# A minibinder for a baculovirus superoxide dismutase

The target is the putative superoxide dismutase [Cu-Zn] of Autographa californica nuclear polyhedrosis virus.

Target sequence: MKAICIISGDVHGKIYFQQESANQPLKISGYLLNLPRGLHGFHVHEYGDTSNGCTSAGEHFNPTNEDHGAPDAEIRHVGDLGNIKSAGYNSLTEVNMMDNVMSLYGPHNIIGRSLVVHTDKDDLGLTDHPLSKTTGNSGGRLGCGIIAICK

Starting binder: QHSPSLDMLFEMAKQLLIMAIYIDEGDHKAKRKIKSAWKIVAKAARKKAKELGMEEDYAEFLETVEKIGKLL

Backbone model:
């Protein structure tokens, strides 16, 4: 199955999702433009709703009611993809990752939800900051898009 | 070193990719025109970098321009 997310806002991009079957890893690939230098939180949010920009996307997609964590952590939100790294505004940010928790099938299905790129680094749930276990202290939302089935 | 003209040509290449992101996937005529514009920008960037002796200074930007072309 294939899906696409067109990221828009302060940043622009195309993110592709590909999964051969429910029992295989999800491949996440694509690119972003206009991302400031550094690490940026990168998460699937609960609602595919851009009616109020990226605010209407809601919180991290968390059907399992876990704390926020790194993508390789035992305890994480289904939507927790950690960070993407930009070399700055004048660079193309390439995305290439695999995930074993989120899916295009079943109860962890991300179709119809949103992908959000954050202003700040995701601390991966590893700090004593009050927001570490909820948002990873990733700050605001630079861009987002709805994850939709594609050809 | 820094060249305003090379910075502008890189910005133009980036904007062509942004346009392509928002163009309908089936609009092959628009996509071909964007690719043709990219060819002009990429050629001008390589030529200007060579004329200014800045090919090494702008190696990363020139590489990014080529990567953009592959996405178009």
């Amino acid at each position: 199955m294939k899906a696409i997310c067109i990221i828009s806002g302060d940043v622009h991009g195309k993110i592709y999702f590909q999964q051969e079957s429910a029992n295989q890893p999800l491949k996440i690939s694509g690119y972003l433009l206009n991302l400031p230098r550094g690490l940026h939180g990168f998460h699937v949010h609960e609602y595919g709703d851009t009616s109020n920009g990226c605010t209407s996307a809601g919180e991290h997609f968390n059907p399992t009611n876990e704390d926020h964590g790194a993508p390789d952590a035992e305890i994480r939100h289904v939507g927790d993809l950690g960070n993407i790294k930009s070399a700055g505004y004048n660079s193309l940010t390439e995305v290439n990752m695999m995930d074993n928790v989120m899916s295009l099938y079943g109860p962890h299905n991300i179709i119809g939800r949103s992908l959000v790129v954050h202003t700040d680094k995701d601390d991966l749930g590893l700090t004593d900051h009050p927001l570490s276990k909820t948002t990873g202290n990733s700050g605001g939302r630079l861009g987002c898009g709805i994850i939709a089935i594609c050809k | 070193q820094h060249s305003p003209s090379l910075d502008m040509l890189f910005e133009m290449a980036k904007q062509l990719l942004i346009m392509a992101i928002y163009i309908d996937e089936g609009d092959h005529k628009a996509k071909r025109k964007i690719k043709s514009a990219w060819k002009i920008v990429a050629k001008a960037a390589r030529k200007k970098a060579k004329e200014l002796g800045m090919e090494e200074d702008y190696a990363e930007f020139l590489e990014t321009v080529e990567k953009i072309g592959k996405l178009l």

All structures and effects on binding described here are predicted by computation rather than measured.

## Helix 3 and the Asn90 loop

The first candidate pairs E60L with T64F, a change predicted to be neutral for binding. On binder helix 3, Thr64 only grazes target Leu92, whereas the larger Phe64 lies against target Leu33, Asn90, Ser91 and Leu92. However, binder Leu60 finds no lasting partner and Phe10 leaves target Asn90, which may offset the gain. The starting binder remains the parent sequence.

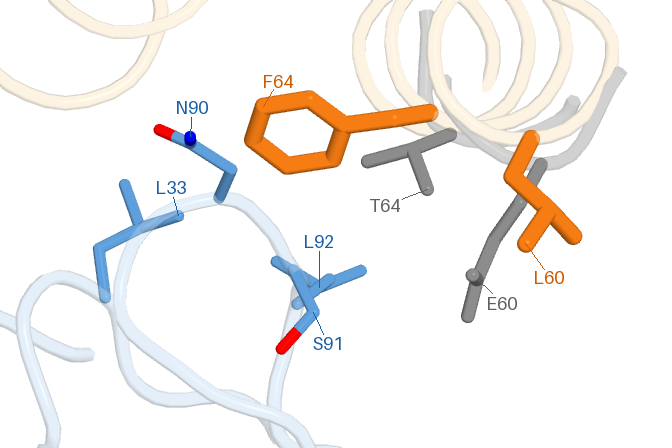
T64F and E60L near target Leu33, Asn90, Ser91 and Leu92, with old side chains gray, new ones orange and target residues blue. Each close-up shows one of several predicted models, with close polar atoms joined by dashes; some don't hold up in repeat predictions, and the text doesn't count them.

## Helix 1 and the target's strands

When M19I and Y22H are modeled, the complex is probably destabilized, and neither is kept. Binder position 19 has no steady contact either way. Binder Tyr22 rests on target Ile6, Ser8 and His12 and hydrogen-bonds to His12, while the smaller histidine only skims them, suggesting a loss of reach.

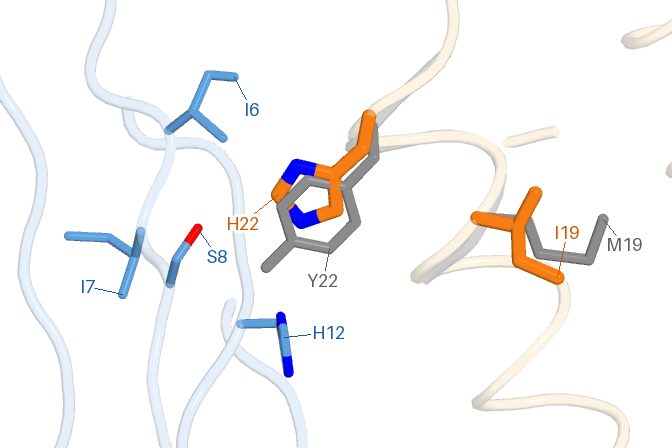
Y22H and M19I with target Ile6, Ile7, Ser8 and His12.

Introduced into the binder, L17Q, A37T, K39L and A45F lower the predicted affinity and are discarded. Only position 17 meets the target: leucine fits against target Tyr31 and Leu33, while polar glutamine just brushes Leu33. Lost hydrophobic packing is the likeliest cause, although the helix 2 mutations could contribute.

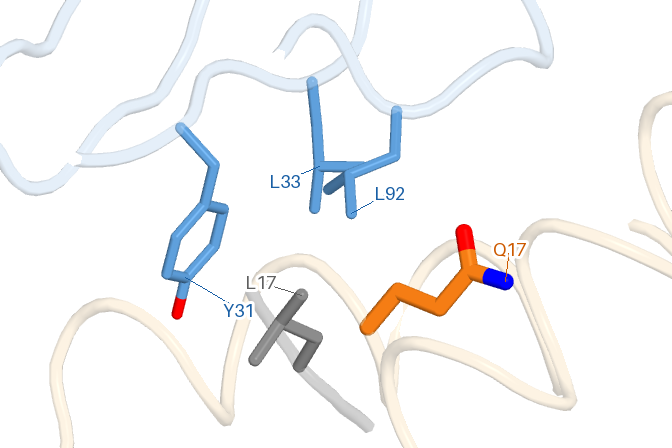
L17Q with target Tyr31, Leu33 and Leu92.

Computed against the parent sequence, Y22H with E25K is slightly negative for binding and is not retained. Binder His22 keeps the hydrogen bond to target His12 but not tyrosine's packing. Reversing the charge of binder loop residue Glu25 removes its salt bridge to target Lys14, leaving a faint contact with target Lys151. Either loss could be responsible.

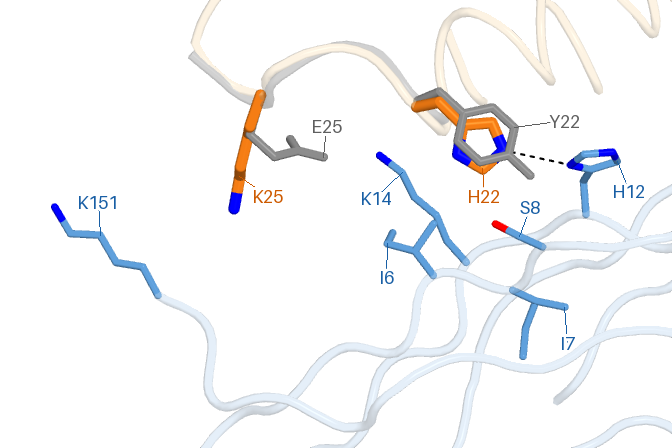
Y22H and E25K with target Ile6, Ser8, His12, Lys14 and Lys151.

## Along helix 3

With E60T and L71F, predicted binding stays about level, so the parent sequence stands. Binder Phe71 preserves leucine's contacts with target Tyr31 and Leu92 and adds Glu94, but binder Lys67 loses its salt bridge to that glutamate, perhaps an even trade. Binder position 60 remains at the margin.

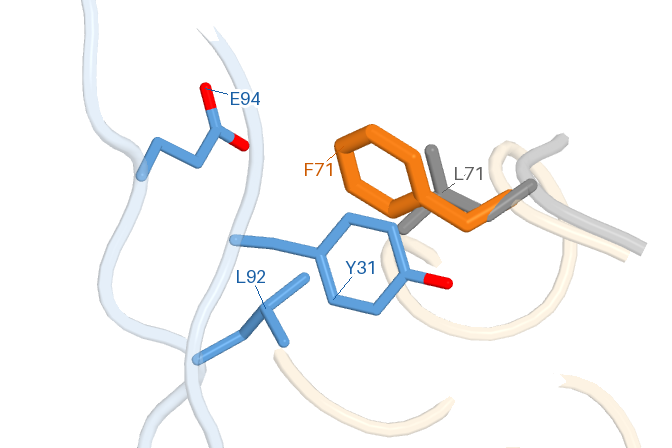
L71F with target Tyr31, Leu92 and Glu94.

The combination of Y22H, I23V, F61P and V65I is roughly neutral for predicted binding and is set aside. Binder His22 again keeps only the hydrogen bond to target His12, while binder positions 23 and 65 have no steady partners. Binder Pro61 gives up phenylalanine's contact with target Asn90, and proline generally strains a helix. The contacts leave it unclear why this is tolerated.

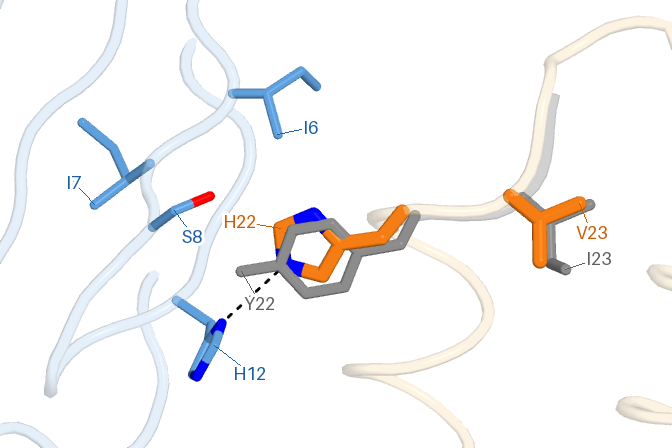
Y22H and I23V with target Ile6, Ile7, Ser8 and His12.

When F61Q is modeled alone, the complex is slightly stabilized, and this candidate becomes the parent sequence. Binder positions 61 and 10 both release target Asn90, while binder Lys67 settles against target Leu92. A bulky ring at position 61 may suit this polar loop residue poorly, and its removal might also have offset Y22H in the previous candidate.

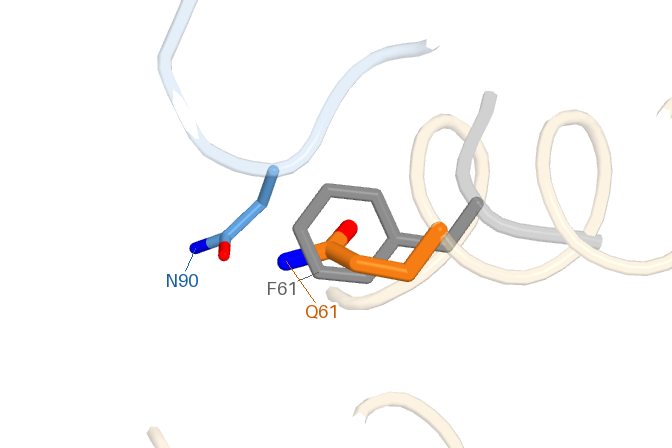
F61Q with target Asn90.

## Around target Lys14 and Tyr31

Introduced together, A20H and A37T improve the predicted affinity, and both are carried forward. Binder Ala20 lightly touches target Lys14, histidine grazes target Tyr31 as well, and binder position 37 stays out of contact. Nearby, binder Ile21 shifts from target Ile6 to Lys14, and binder Tyr22 gains a hydrogen bond to the backbone of target Ile7. Binder Phe10 also returns to target Asn90. Helix 1 may be better seated, though neither mutation can be credited alone.

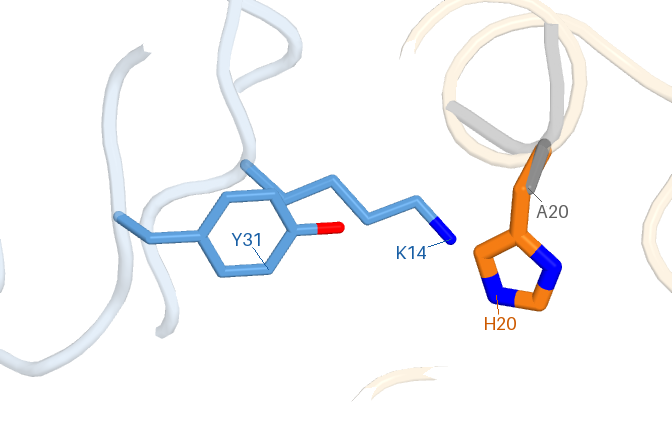
A20H with target Lys14 and Tyr31.

With K14M, I21M, E63K and V65L, predicted binding drops sharply, and the candidate is rejected. Binder Met14 still lies against target Leu33 but cannot make lysine's hydrogen bonds to target Asn34 and the Tyr89 backbone. Binder Met21 keeps isoleucine's partners, and positions 63 and 65 have none. The lost lysine bonds are a plausible cause, although binder Phe10, Ile18 and Tyr22 also lose contacts.

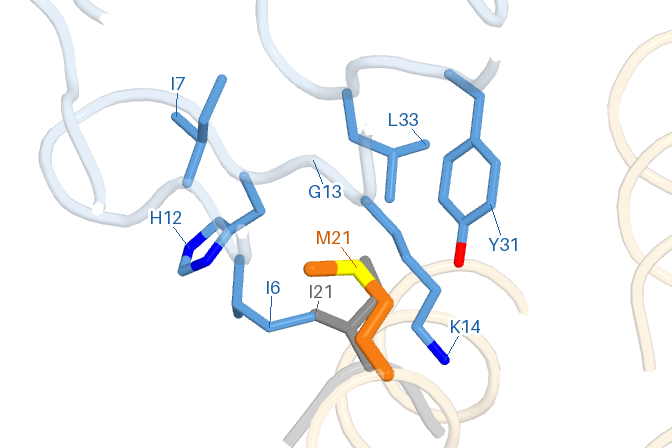
I21M with target His12, Gly13, Lys14, Tyr31 and their neighbors.

## Helix 2 and positions behind the interface

The set H28N, A45F, R46Y and E63D helps predicted binding and joins the parent sequence. The first three lie on binder helix 2 and the last on helix 3. None steadily touches the target before or after, so contacts do not explain the gain; an effect on the binder's own fold is possible.

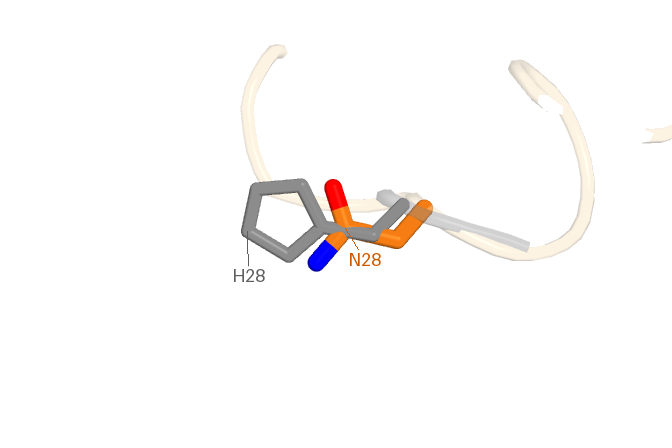
H28N, with no target residue close enough to draw.

When I40K and M54L are modeled, the complex is slightly stabilized, and both are kept. Binder position 40, on helix 2, exchanges a hydrophobic side chain for a charged one, while loop position 54 stays hydrophobic. Neither engages the target, so any benefit is presumably indirect.

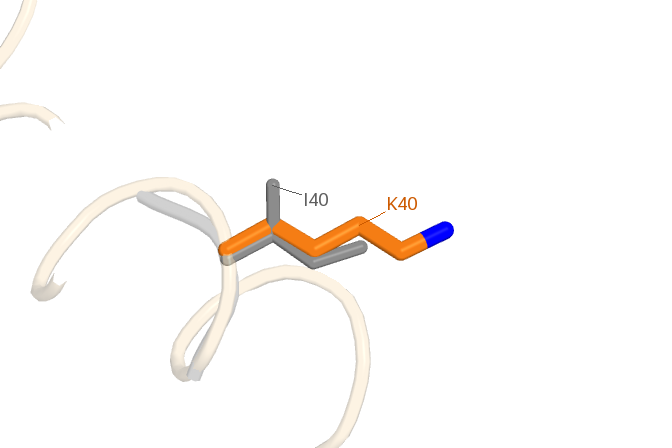
I40K, with no target residue within drawing range.

## The hydrophobic face of helix 1

Introduced into the binder, F10W and L17Y compromise the predicted affinity and are dropped. Binder Trp10 keeps its packing against target Asn90 and adds a hydrogen bond. Binder Tyr17, however, only skims target Tyr31, Leu33 and Leu92. Binder Lys14 loses its hydrogen bonds, and Ile21 leaves target Tyr31. Tyrosine may be too large for the space that leucine fills.

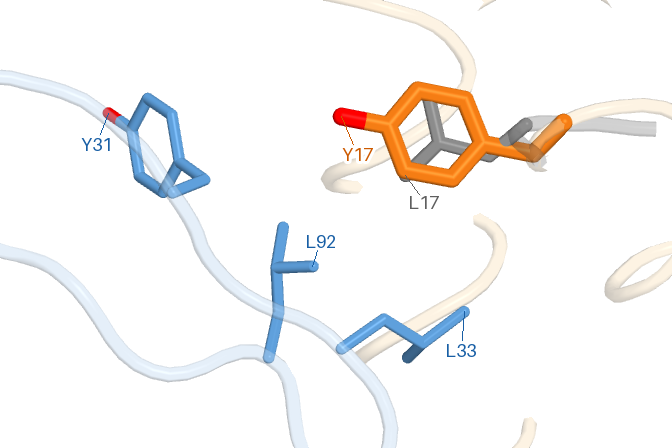
L17Y with target Tyr31, Leu33 and Leu92.

Computed against the parent sequence, I21H with E60L is negative for binding and is not adopted. Binder His21 retains isoleucine's contacts and adds a hydrogen bond to target Tyr31, but neighboring binder Tyr22 loses its hydrogen bonds and its contact with target Ser8. Leucine also removes the hydrogen bond that binder Glu60 now makes to target Ser91. That bond is absent in the starting binder, which may be why E60L is tolerated in the first candidate.

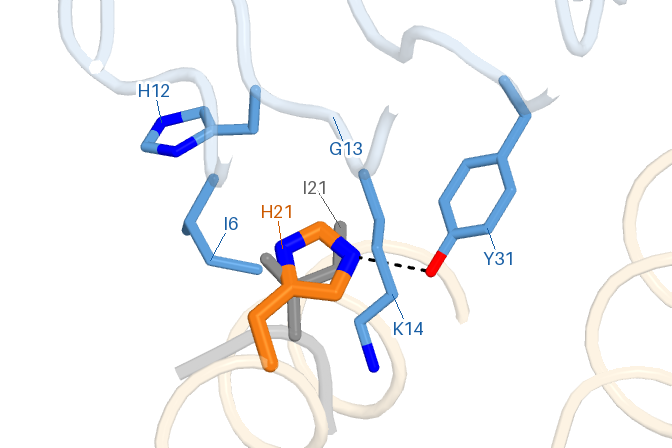
I21H with target Ile6, His12, Gly13, Lys14 and Tyr31.

With L17I, I21H, E60H and L71N, predicted binding falls steeply, leaving the parent sequence unchanged. No reliable placement of the binder emerges, so new contacts cannot be described. Binder Leu17, Ile21 and Leu71 all press on target Tyr31 in the parent sequence, and replacing them along with Glu60 may dismantle too much at once.

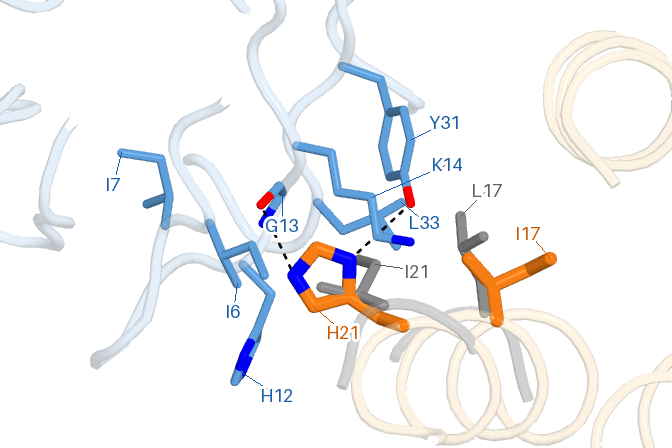
I21H and L17I with target His12, Gly13, Lys14, Tyr31, Leu33 and their neighbors.

## The whole interface

The best design carries A20H, H28N, A37T, I40K, A45F, R46Y, M54L, F61Q and E63D, and is predicted to bind far better than the starting binder.

Final sequence: QHSPSLDMLFEMAKQLLIMHIYIDEGDNKAKRKIKSTWKKVAKAFYKKAKELGLEEDYAEQLDTVEKIGKLL

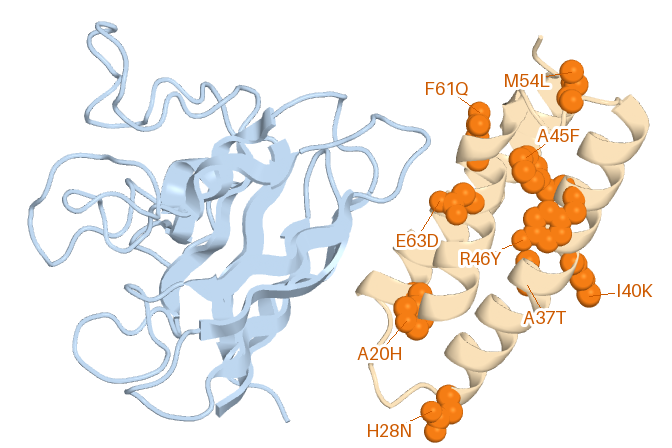
The final complex, with the target pale blue, the binder pale orange and mutated side chains as orange spheres.

The predictions favor a binder whose helix 1 presents aliphatic Leu17, Ile18 and Ile21 to the target strands bearing His12, Tyr31 and Leu33. Polar contacts flank this patch. Binder Lys14 donates hydrogen bonds to target Asn34 and the Tyr89 backbone, binder Tyr22 combines ring packing with bonds to target Ile7 and His12, and acidic binder Glu25 pairs with target Lys14.

Helix 3 appears more tolerant. Its polar Glu60, Gln61 and Thr64 join binder Phe10 at the target's Asn90 loop in the final model, while binder Lys67 pairs with target Glu94 and binder Leu71 covers target Tyr31.

The predictions disfavor polar or bulky residues at binder position 17, replacement of Ile21, and loss of the Lys14 hydrogen bonds, although each lesson rests on combined mutations. They favor preserving the helix 1 contacts while adjusting the rim and the positions behind it.